# Reading a binder's interface with TsaE

The surface that this binder covers is made mostly of loops and helices, with a patch of aromatic and leucine side chains bordered by acidic residues. It belongs to TsaE, a tRNA threonylcarbamoyladenosine biosynthesis protein from Eubacteriales. A 65-residue minibinder lays two helices across it.

Target sequence: MNEDKDKTKKSEVSDSPSGQVYESFSREDTYNFAKKLGENARPGQVFCLSGDLGVGKTVFAQGFGAGIGVTEPMSSPTFTILQEYTEGRLPLYHYDVYRIGDADELEETGFYEYVGGDGVALIEWAELVRDEIPETALWIKIEKDVEKGFDYRRITM

Starting binder: PSIAQSRRNREINEELLEDLARYRREVRVLVKRASASGDEELVRQLREGFRRTADAVMAYMKAHQ

Co-folded model of the target and the binder:
């Protein structure tokens, strides 16, 4: 009896261990990939989102939040550092740590309580504070590749 | 920008981010020492210095996408 094989499978979901690569060919592909990650997100998970400016991190964040059940618009909380969304099935802690220079500033935002806590953290620019990120965090990189088209994005987990 | 220039810009921006992360680690050490000595003005100056540098790097990367 043969096992079923499906050669057309997309990249793995966020809870897979990884080096997995997903190829997105549109904003909608990026949004929907992130949405599946959000739908499968579990309490205590930490997602670190990196990529150049304009690569689609906002689109990703909106999809991820939608997967958790966040319906309000999401944008990077560059000045507030933390934006909390509680309307979905889990608390979503959206961090932008770009301007944070030390651990006491992180503590003032509730970082050590929220990250790895009762909800899910989505952290932009986490590579700047890598020593503060739990080893269990899932690192997501979004890259352009101009040779594959203007809308193409490579998402690596 | 051309394909070659876009690739070069990406490489430079990645190096700047690595350098900014290294600088942040030094700022963290200085802030910890200043805080331990009760020098809140120095803590404030060190934090503002980091924010200004981070903003300059961001502006550069926005201009060289």
């Amino acid at each position: 009896m043969n096992e079923d094989k499906d050669k057309t499978k997309k990249s793995e979901v966020s809870d897979s261990p990884s080096g997995q690569v997903y190829e997105s060919f549109s904003r909608e592909d990026t949004y929907n990939f992130a949405k599946k990650l959000g739908e499968n997100a579990r309490p205590g998970q930490v997602f670190c989102l990196s990529g150049d400016l304009g690569v689609g991190k906002t689109v990703f964040a909106q999809g991820f939040g939608a997967g958790i059940g966040v319906t309000e618009p999401m944008s990077s909380p560059t000045f507030t550092i933390l934006q909390e969304y509680t309307e979905g099935r889990l608390p979503l802690y959206h961090y932008d740590v770009y301007r944070i220079g030390d651990a006491d500033e992180l503590e003032e935002t509730g970082f050590y309580e929220y990250v790895g806590g009762d909800g899910v953290a989505l952290i932009e620019w986490a590579e700047l504070v890598r020593d503060e990120i739990p080893e269990t965090a899932l690192w997501i990189k979004i890259e352009k590749d101009v040779e594959k088209g203007f809308d193409y994005r490579r998402i690596t987990m | 920008p051309s394909i070659a220039q876009s690739r070069r810009n990406r490489e430079i921006n990645e190096e700047l981010l690595e350098d900014l992360a290294r600088y942040r680690r030094e700022v963290r050490v200085l802030v910890k020492r200043a805080s331990a000595s009760g020098d809140e003005e120095l803590v404030r100056q060190l934090r503002e210095g980091f924010r200004r540098t981070a903003d300059a790097v961001m502006a550069y990367m926005k201009a060289h996408q």

Every structure and outcome here is a computer prediction, with no laboratory measurement behind it. Each round makes changes to the current lead, which is initially the starting binder. Residues marked "target" belong to TsaE, and all others to the binder.

## The acidic border and the aromatic patch

Problem 1. This round makes R10→H, R24→H and R51→L. R10 grazes target D52. R24 hydrogen-bonds to the backbone of target I100 and forms a salt bridge with target D131, while R51 pairs with target E105. What is the expected effect on binding?

Solution. Binding is expected to diminish greatly, and the variant cannot be placed reliably. Losing arginines beside an acidic surface is a plausible cause, though no single change is isolated.

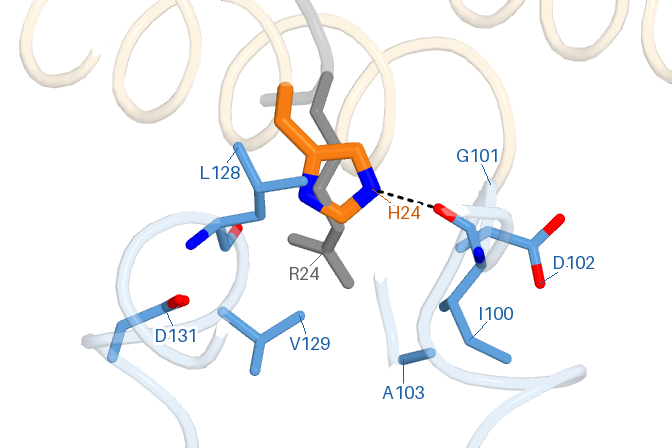
R24→H near target I100, G101 and D131, with the old side chain gray, the new one orange and target residues blue. Each close-up shows one of several predicted models, with close polar atoms joined by dashes; the text counts only contacts that most of the models share.

Problem 2. R7 pairs with target E147. On helix 2, A54 rests against target Y98, and M58 against target L53, Y98 and W125. Is the predicted effect of R7→K, A54→V and M58→F on affinity positive, negative or null?

Solution. Strongly negative, with no dependable binding geometry. Branched valine and rigid phenylalanine may crowd target Y98, where the original residues also make backbone hydrogen bonds.

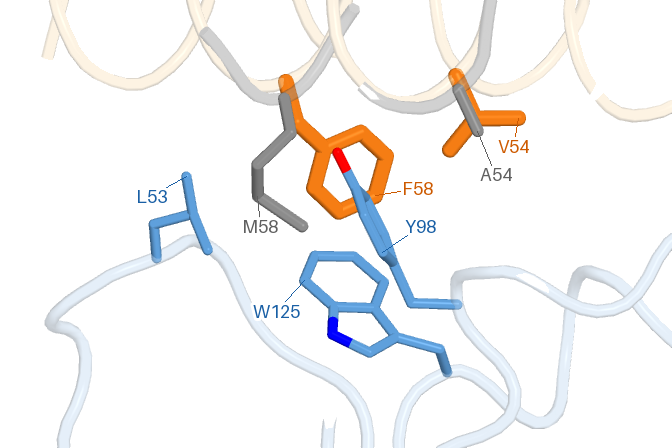
M58→F and A54→V beside target L53, Y98 and W125.

Problem 3. The changes are S6→A, E14→Q and T53→V. E14 brushes target K141, while S6 and T53 have no consistent partner. How does the variant fare in prediction against the current lead?

Solution. About equally, so the lead stays. None of the new side chains steadily engages the target, which probably explains the tie. R47 gains salt bridges to target E105 and E108 without evident benefit.

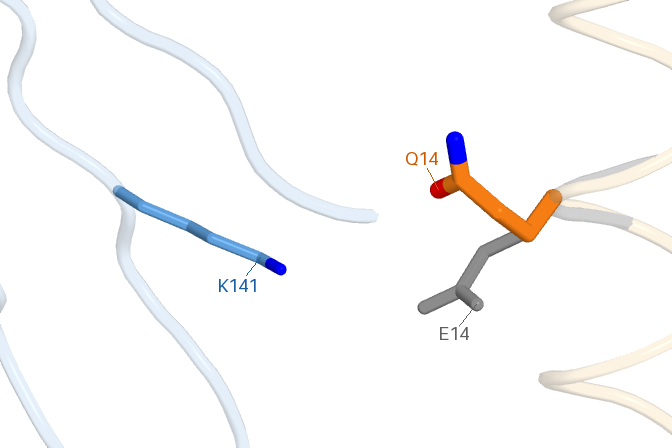
E14→Q beside target K141.

## Around the target's central loop

Problem 4. V27 skims target G101, F50 lies across target R99, I100 and G101, and K62 leans on target L53. Can a variant with V27→T, F50→Q and K62→A be expected to out-bind the current lead?

Solution. No, it ties and is set aside. Q50 keeps only target G101, T27 and A62 make little or no contact, and R24 trades several contacts for a backbone hydrogen bond to target Y98. An aromatic ring at position 50 appears dispensable.

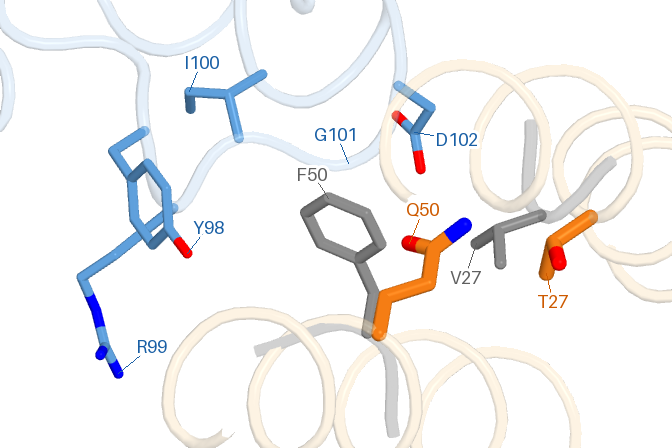
F50→Q and V27→T near target R99, I100 and G101.

Problem 5. Along helix 1, R7 pairs with target E147, R10 just reaches target D52, and R24 links target I100 and D131. Are R7→K, R10→Y and R24→Y likely to strengthen binding?

Solution. No, they are predicted to weaken it sharply, and no trustworthy complex emerges. Tyrosine at 24 probably cannot replace arginine's charge and multiple hydrogen-bond donors, although the other changes may contribute.

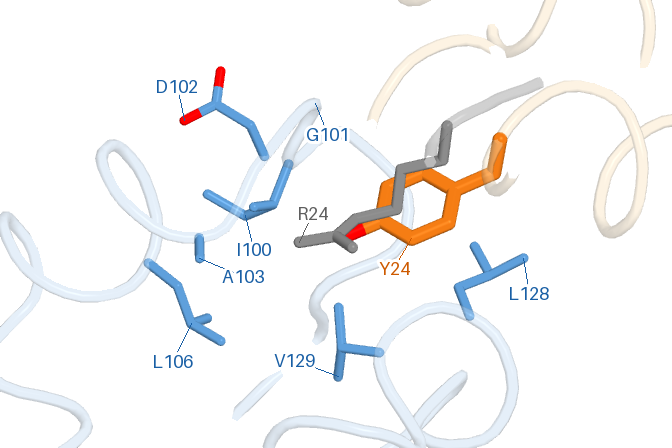
R24→Y near target I100, G101, L128 and V129.

Problem 6. This round combines R24→Y, R28→Y and V31→N. R24 holds the backbone of target I100, R28 forms salt bridges with target D131 and E132, and V31 touches target D102. What should happen to binding?

Solution. It is expected to fall steeply, with the binder's position left uncertain. Replacing arginines on successive helical turns with neutral rings likely spoils the charge match with the acidic border.

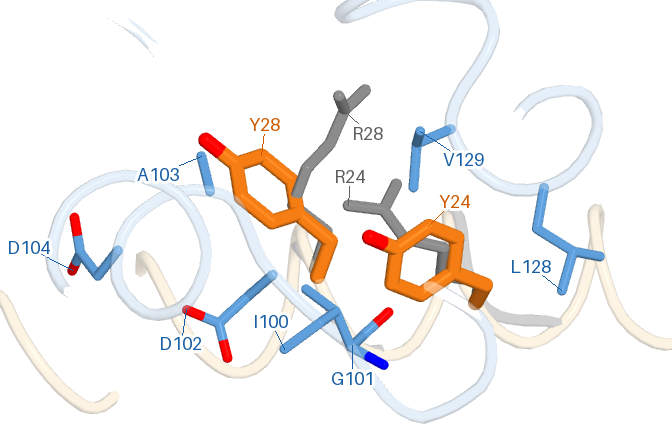
R24→Y and R28→Y overlaid on the lead's pose, near target I100, G101 and D102.

Problem 7. I3 touches target V146, L20 sits against target Y98 and L128, and F50 covers target R99 through G101. Is the computed effect of I3→V, L20→I and F50→K on affinity positive, negative or null?

Solution. Negative. K50 gains a salt bridge to target E105 and a hydrogen bond to the backbone of target R99, but V3 and I20 lose their contacts. Lost hydrophobic packing along helix 1 may outweigh the new polar links.

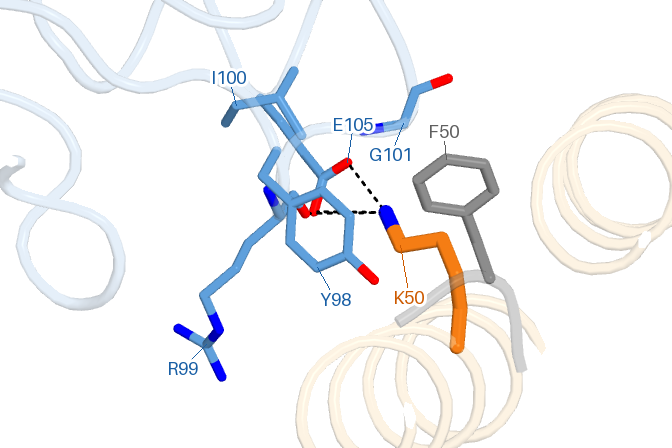
F50→K near target R99, G101 and E105.

## The hydrophobic patch and its rim

Problem 8. M58 spans target L53, Y98 and W125, M61 meets target W125, and Q65 rests on target L53. With M58→L, M61→I and Q65→R, how is the variant predicted to fare against the current lead?

Solution. It fares worse. L58 and I61 both contact target L53, but neither packs against target W125, and R65 only brushes the surface. The shorter, branched side chains may lack methionine's reach. Farther away, R7 loses its salt bridge to target E147.

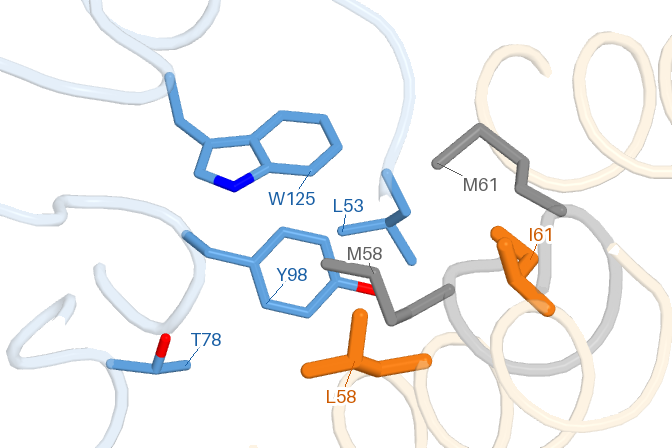
M58→L and M61→I beside target L53, Y98 and W125.

Problem 9. R10 lightly touches target D52, and L20 nestles against target Y98 and L128. Can the variant with R10→Q and L20→W out-bind the current lead in prediction?

Solution. Yes, it can, and both changes carry forward. W20 keeps the same partners and Q10 still grazes target D52. R24 gains a hydrogen bond to the backbone of target L128 while losing target D131. The broad ring may cover the patch more fully, but either change could be responsible.

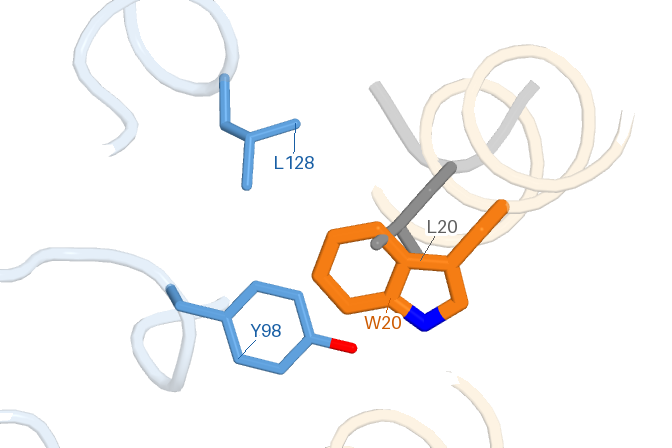
L20→W beside target Y98 and L128.

Problem 10. W20 now contacts target Y98 and L128. R51 pairs with target E105 while lying against the similarly charged target R99. Are W20→F and R51→K likely to strengthen binding?

Solution. No, predicted binding is far weaker. Both changes are chemically conservative, and without a reliable complex the contacts cannot explain so large a drop.

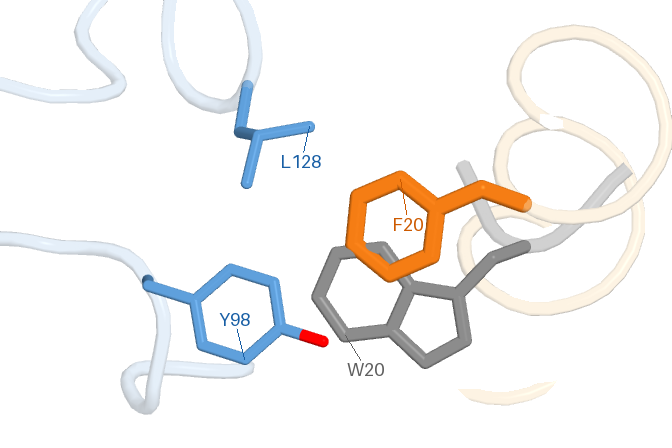
W20→F overlaid on the lead's pose, beside target Y98 and L128.

## Charged edges and the packing between them

Problem 11. The changes are Q10→Y, V31→T and R47→N. Q10 skims target D52, V31 meets target D102, and R47 forms salt bridges with target D102 and E108. What effect on binding is expected?

Solution. A large decrease is expected, with no settled placement on the target. Short, neutral asparagine cannot reproduce those salt bridges, making it a reasonable suspect among the three changes.

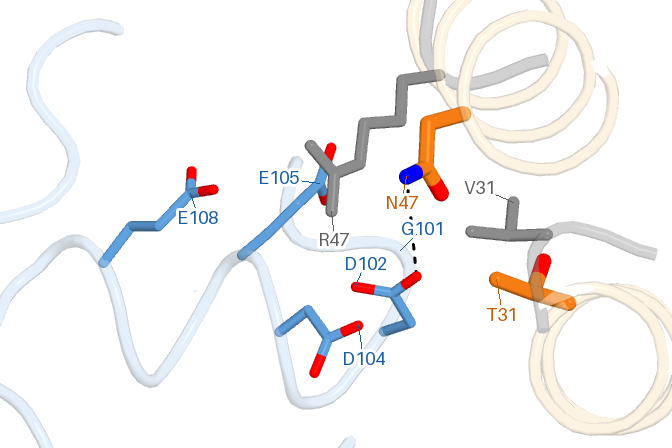
R47→N and V31→T near target D102, E105 and E108.

Problem 12. L17 lies against target W125, R24 hydrogen-bonds to the backbones of target I100 and L128, and R51 pairs with target E105. Is the modelled effect of L17→W, R24→E and R51→W on affinity positive, negative or null?

Solution. Strongly negative, and the binder sits differently. W17 meets target L53 and F79, E24 pairs with target R27, and W51 contacts target G54, V55, K144 and R153. Charge reversal and added bulk probably disfavor the original arrangement, and the new contacts do not compensate.

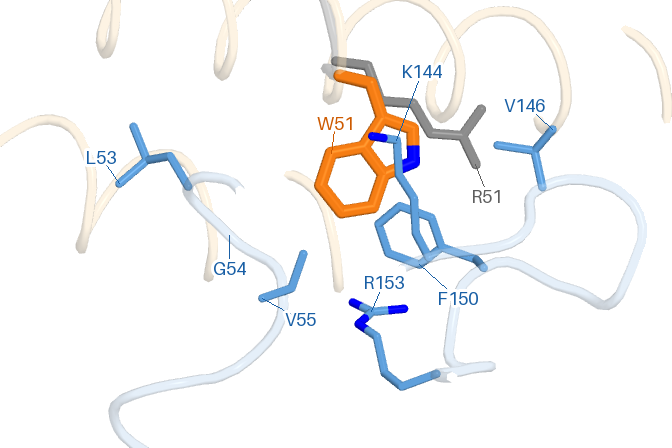
R51→W in an overlay of the two binders, near target G54, V55, K144 and R153.

Problem 13. I3 grazes target V146, while A54 sits against target Y98 and shares a backbone hydrogen bond with it. How should a variant with I3→V and A54→L fare against the current lead?

Solution. It is predicted to fare far worse, yielding no credible complex. Together with the valine in round 2, this suggests that position 54 has little spare room, though neither round changes it alone.

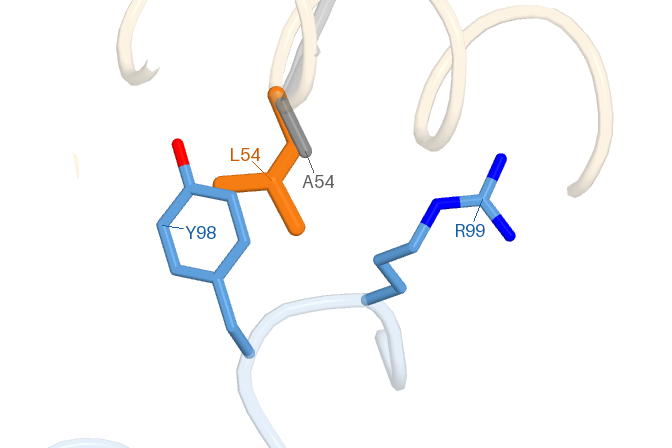
A54→L overlaid on the lead's pose, beside target Y98 and R99.

Problem 14. L17 packs against target W125, while Q10 and V57 lightly touch target D52 and Y98, respectively. With Q10→G, L17→K and V57→I, can the variant be expected to out-bind the current lead?

Solution. No, it falls far short, and its placement is unresolved. Lysine may bring an unpaired charge into a hydrophobic contact, and glycine may loosen helix 1.

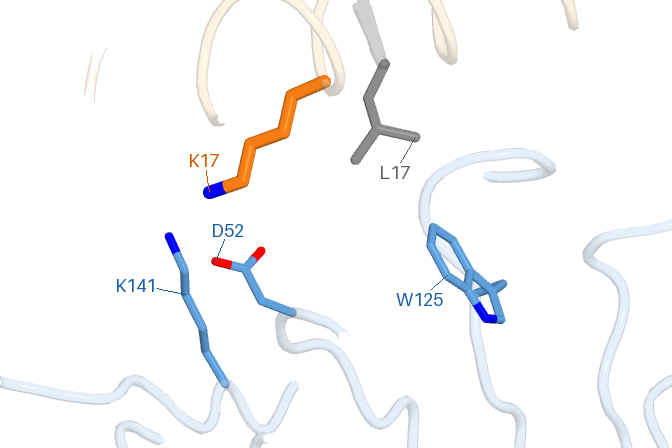
L17→K overlaid on the lead's pose, near target D52, W125 and K141.

Problem 15. R24 donates hydrogen bonds to the backbones of target I100 and L128, and both M61 and K62 rest on target L53. Are R24→M, M61→Y and K62→I likely to strengthen binding?

Solution. No, modelled binding weakens greatly, and no arrangement is convincing. Methionine is long but cannot donate those hydrogen bonds. A need for arginine would fit all the replacements at 24, although each has companion changes.

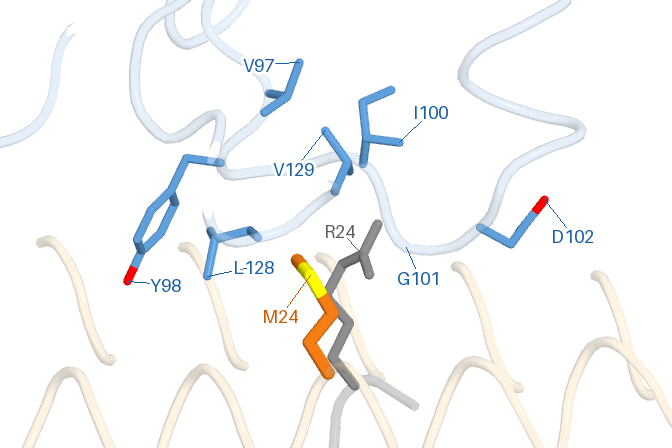
R24→M near target Y98, I100, G101 and L128.

## Along the face of helix 2

Problem 16. M58 contacts target L53, Y98 and W125. I3 just reaches target V146, and D39, in the binder's connecting loop, has no steady partner. Is the predicted effect of I3→S, D39→N and M58→L on affinity positive, negative or null?

Solution. Negative. S3 and N39 make no lasting contact. L58 keeps target L53 and Y98, with a backbone hydrogen bond to the latter, but misses target W125 as in round 8. Methionine's reach again seems useful.

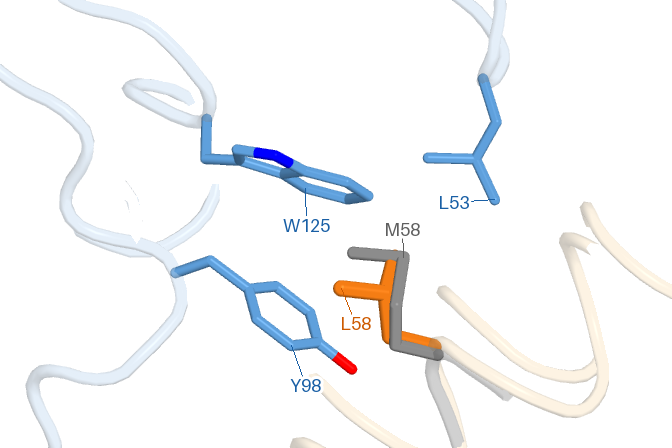
M58→L beside target L53, Y98 and W125.

Problem 17. The changes are S6→A, W20→L and F50→R. S6 brushes target V146, W20 contacts target Y98 and L128, and F50 lies along target R99 through G101. How does the variant fare in prediction against the current lead?

Solution. It fares better and becomes the lead. R50 hydrogen-bonds to the backbone of target R99 and pairs with target E105. L20 keeps only target Y98, and A6 has no steady contact. Arginine plausibly suits this acidic edge, but lysine makes the same links in the losing round 7, so those links do not guarantee a gain.

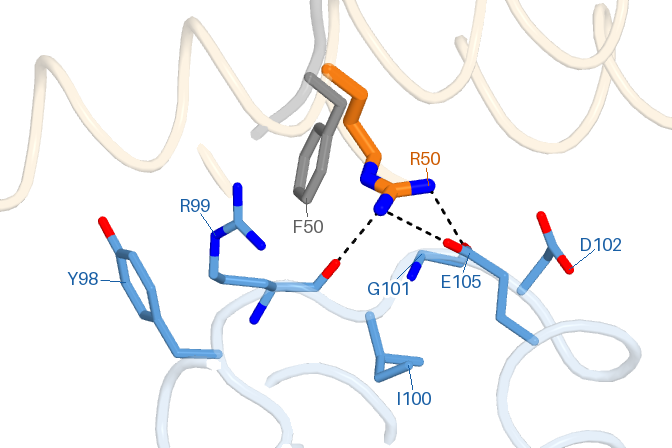
F50→R near target R99, G101 and E105.

Problem 18. V29 has no regular target contact, R51 touches target R99 and pairs with target E105, and M61 now only skims target L53, Y98 and W125. Can V29→R, R51→K and M61→F be expected to make a variant that out-binds the current lead?

Solution. Yes, and all three are kept. F61 packs against target L53 and W125, K51 only grazes its former partners, and R29 stays out of contact. L17 and L20 both gain packing with target L128. The phenyl ring may fill out the hydrophobic patch, though its share is not isolated. Unlike in round 10, lysine at 51 is tolerated here.

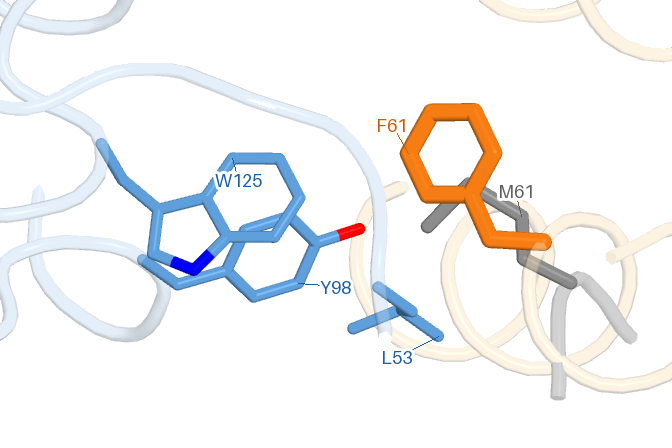
M61→F beside target L53, Y98 and W125.

## The whole interface

The round 18 design is the best overall, with a confidently modelled interface and far better predicted binding than the start. It carries S6→A, R10→Q, V29→R, F50→R, R51→K and M61→F, with position 20 back at leucine.

Final binder: PSIAQARRNQEINEELLEDLARYRREVRRLVKRASASGDEELVRQLREGRKRTADAVMAYFKAHQ

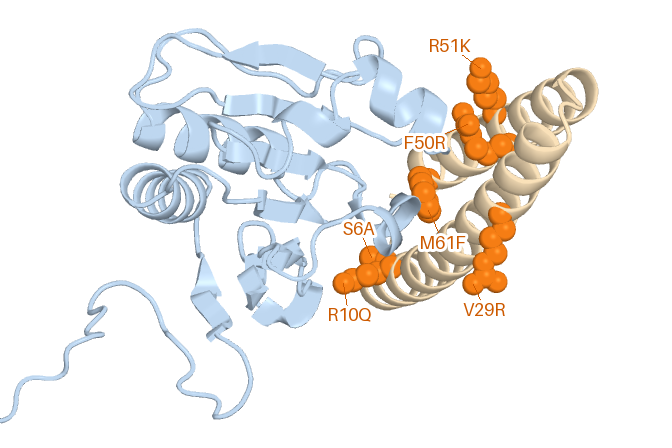
The final complex, with the target pale blue, the binder pale orange and side chains that differ from the start as orange spheres.

The predictions favor a hydrophobic center over target L53, Y98, W125 and L128. Leucine suits binder position 17, leucine or tryptophan suits 20, and helix 2 does best with a small alanine at 54, a flexible methionine at 58 and phenylalanine at 61.

Beside that center, they favor arginines at 24, 28, 47 and 50, which together donate hydrogen bonds to the target backbone and pair with target D102, E105 and D131. Salt bridges from R7 to target E147 and from D55 to target R99 complete the charge match.

They disfavor replacing R24, stripping charge from 28 or 47, enlarging A54, shortening M58 to leucine, and putting charge or bulk at 17. Because every round combines changes, these preferences are inferences, best supported where they recur, at positions 24, 54 and 58.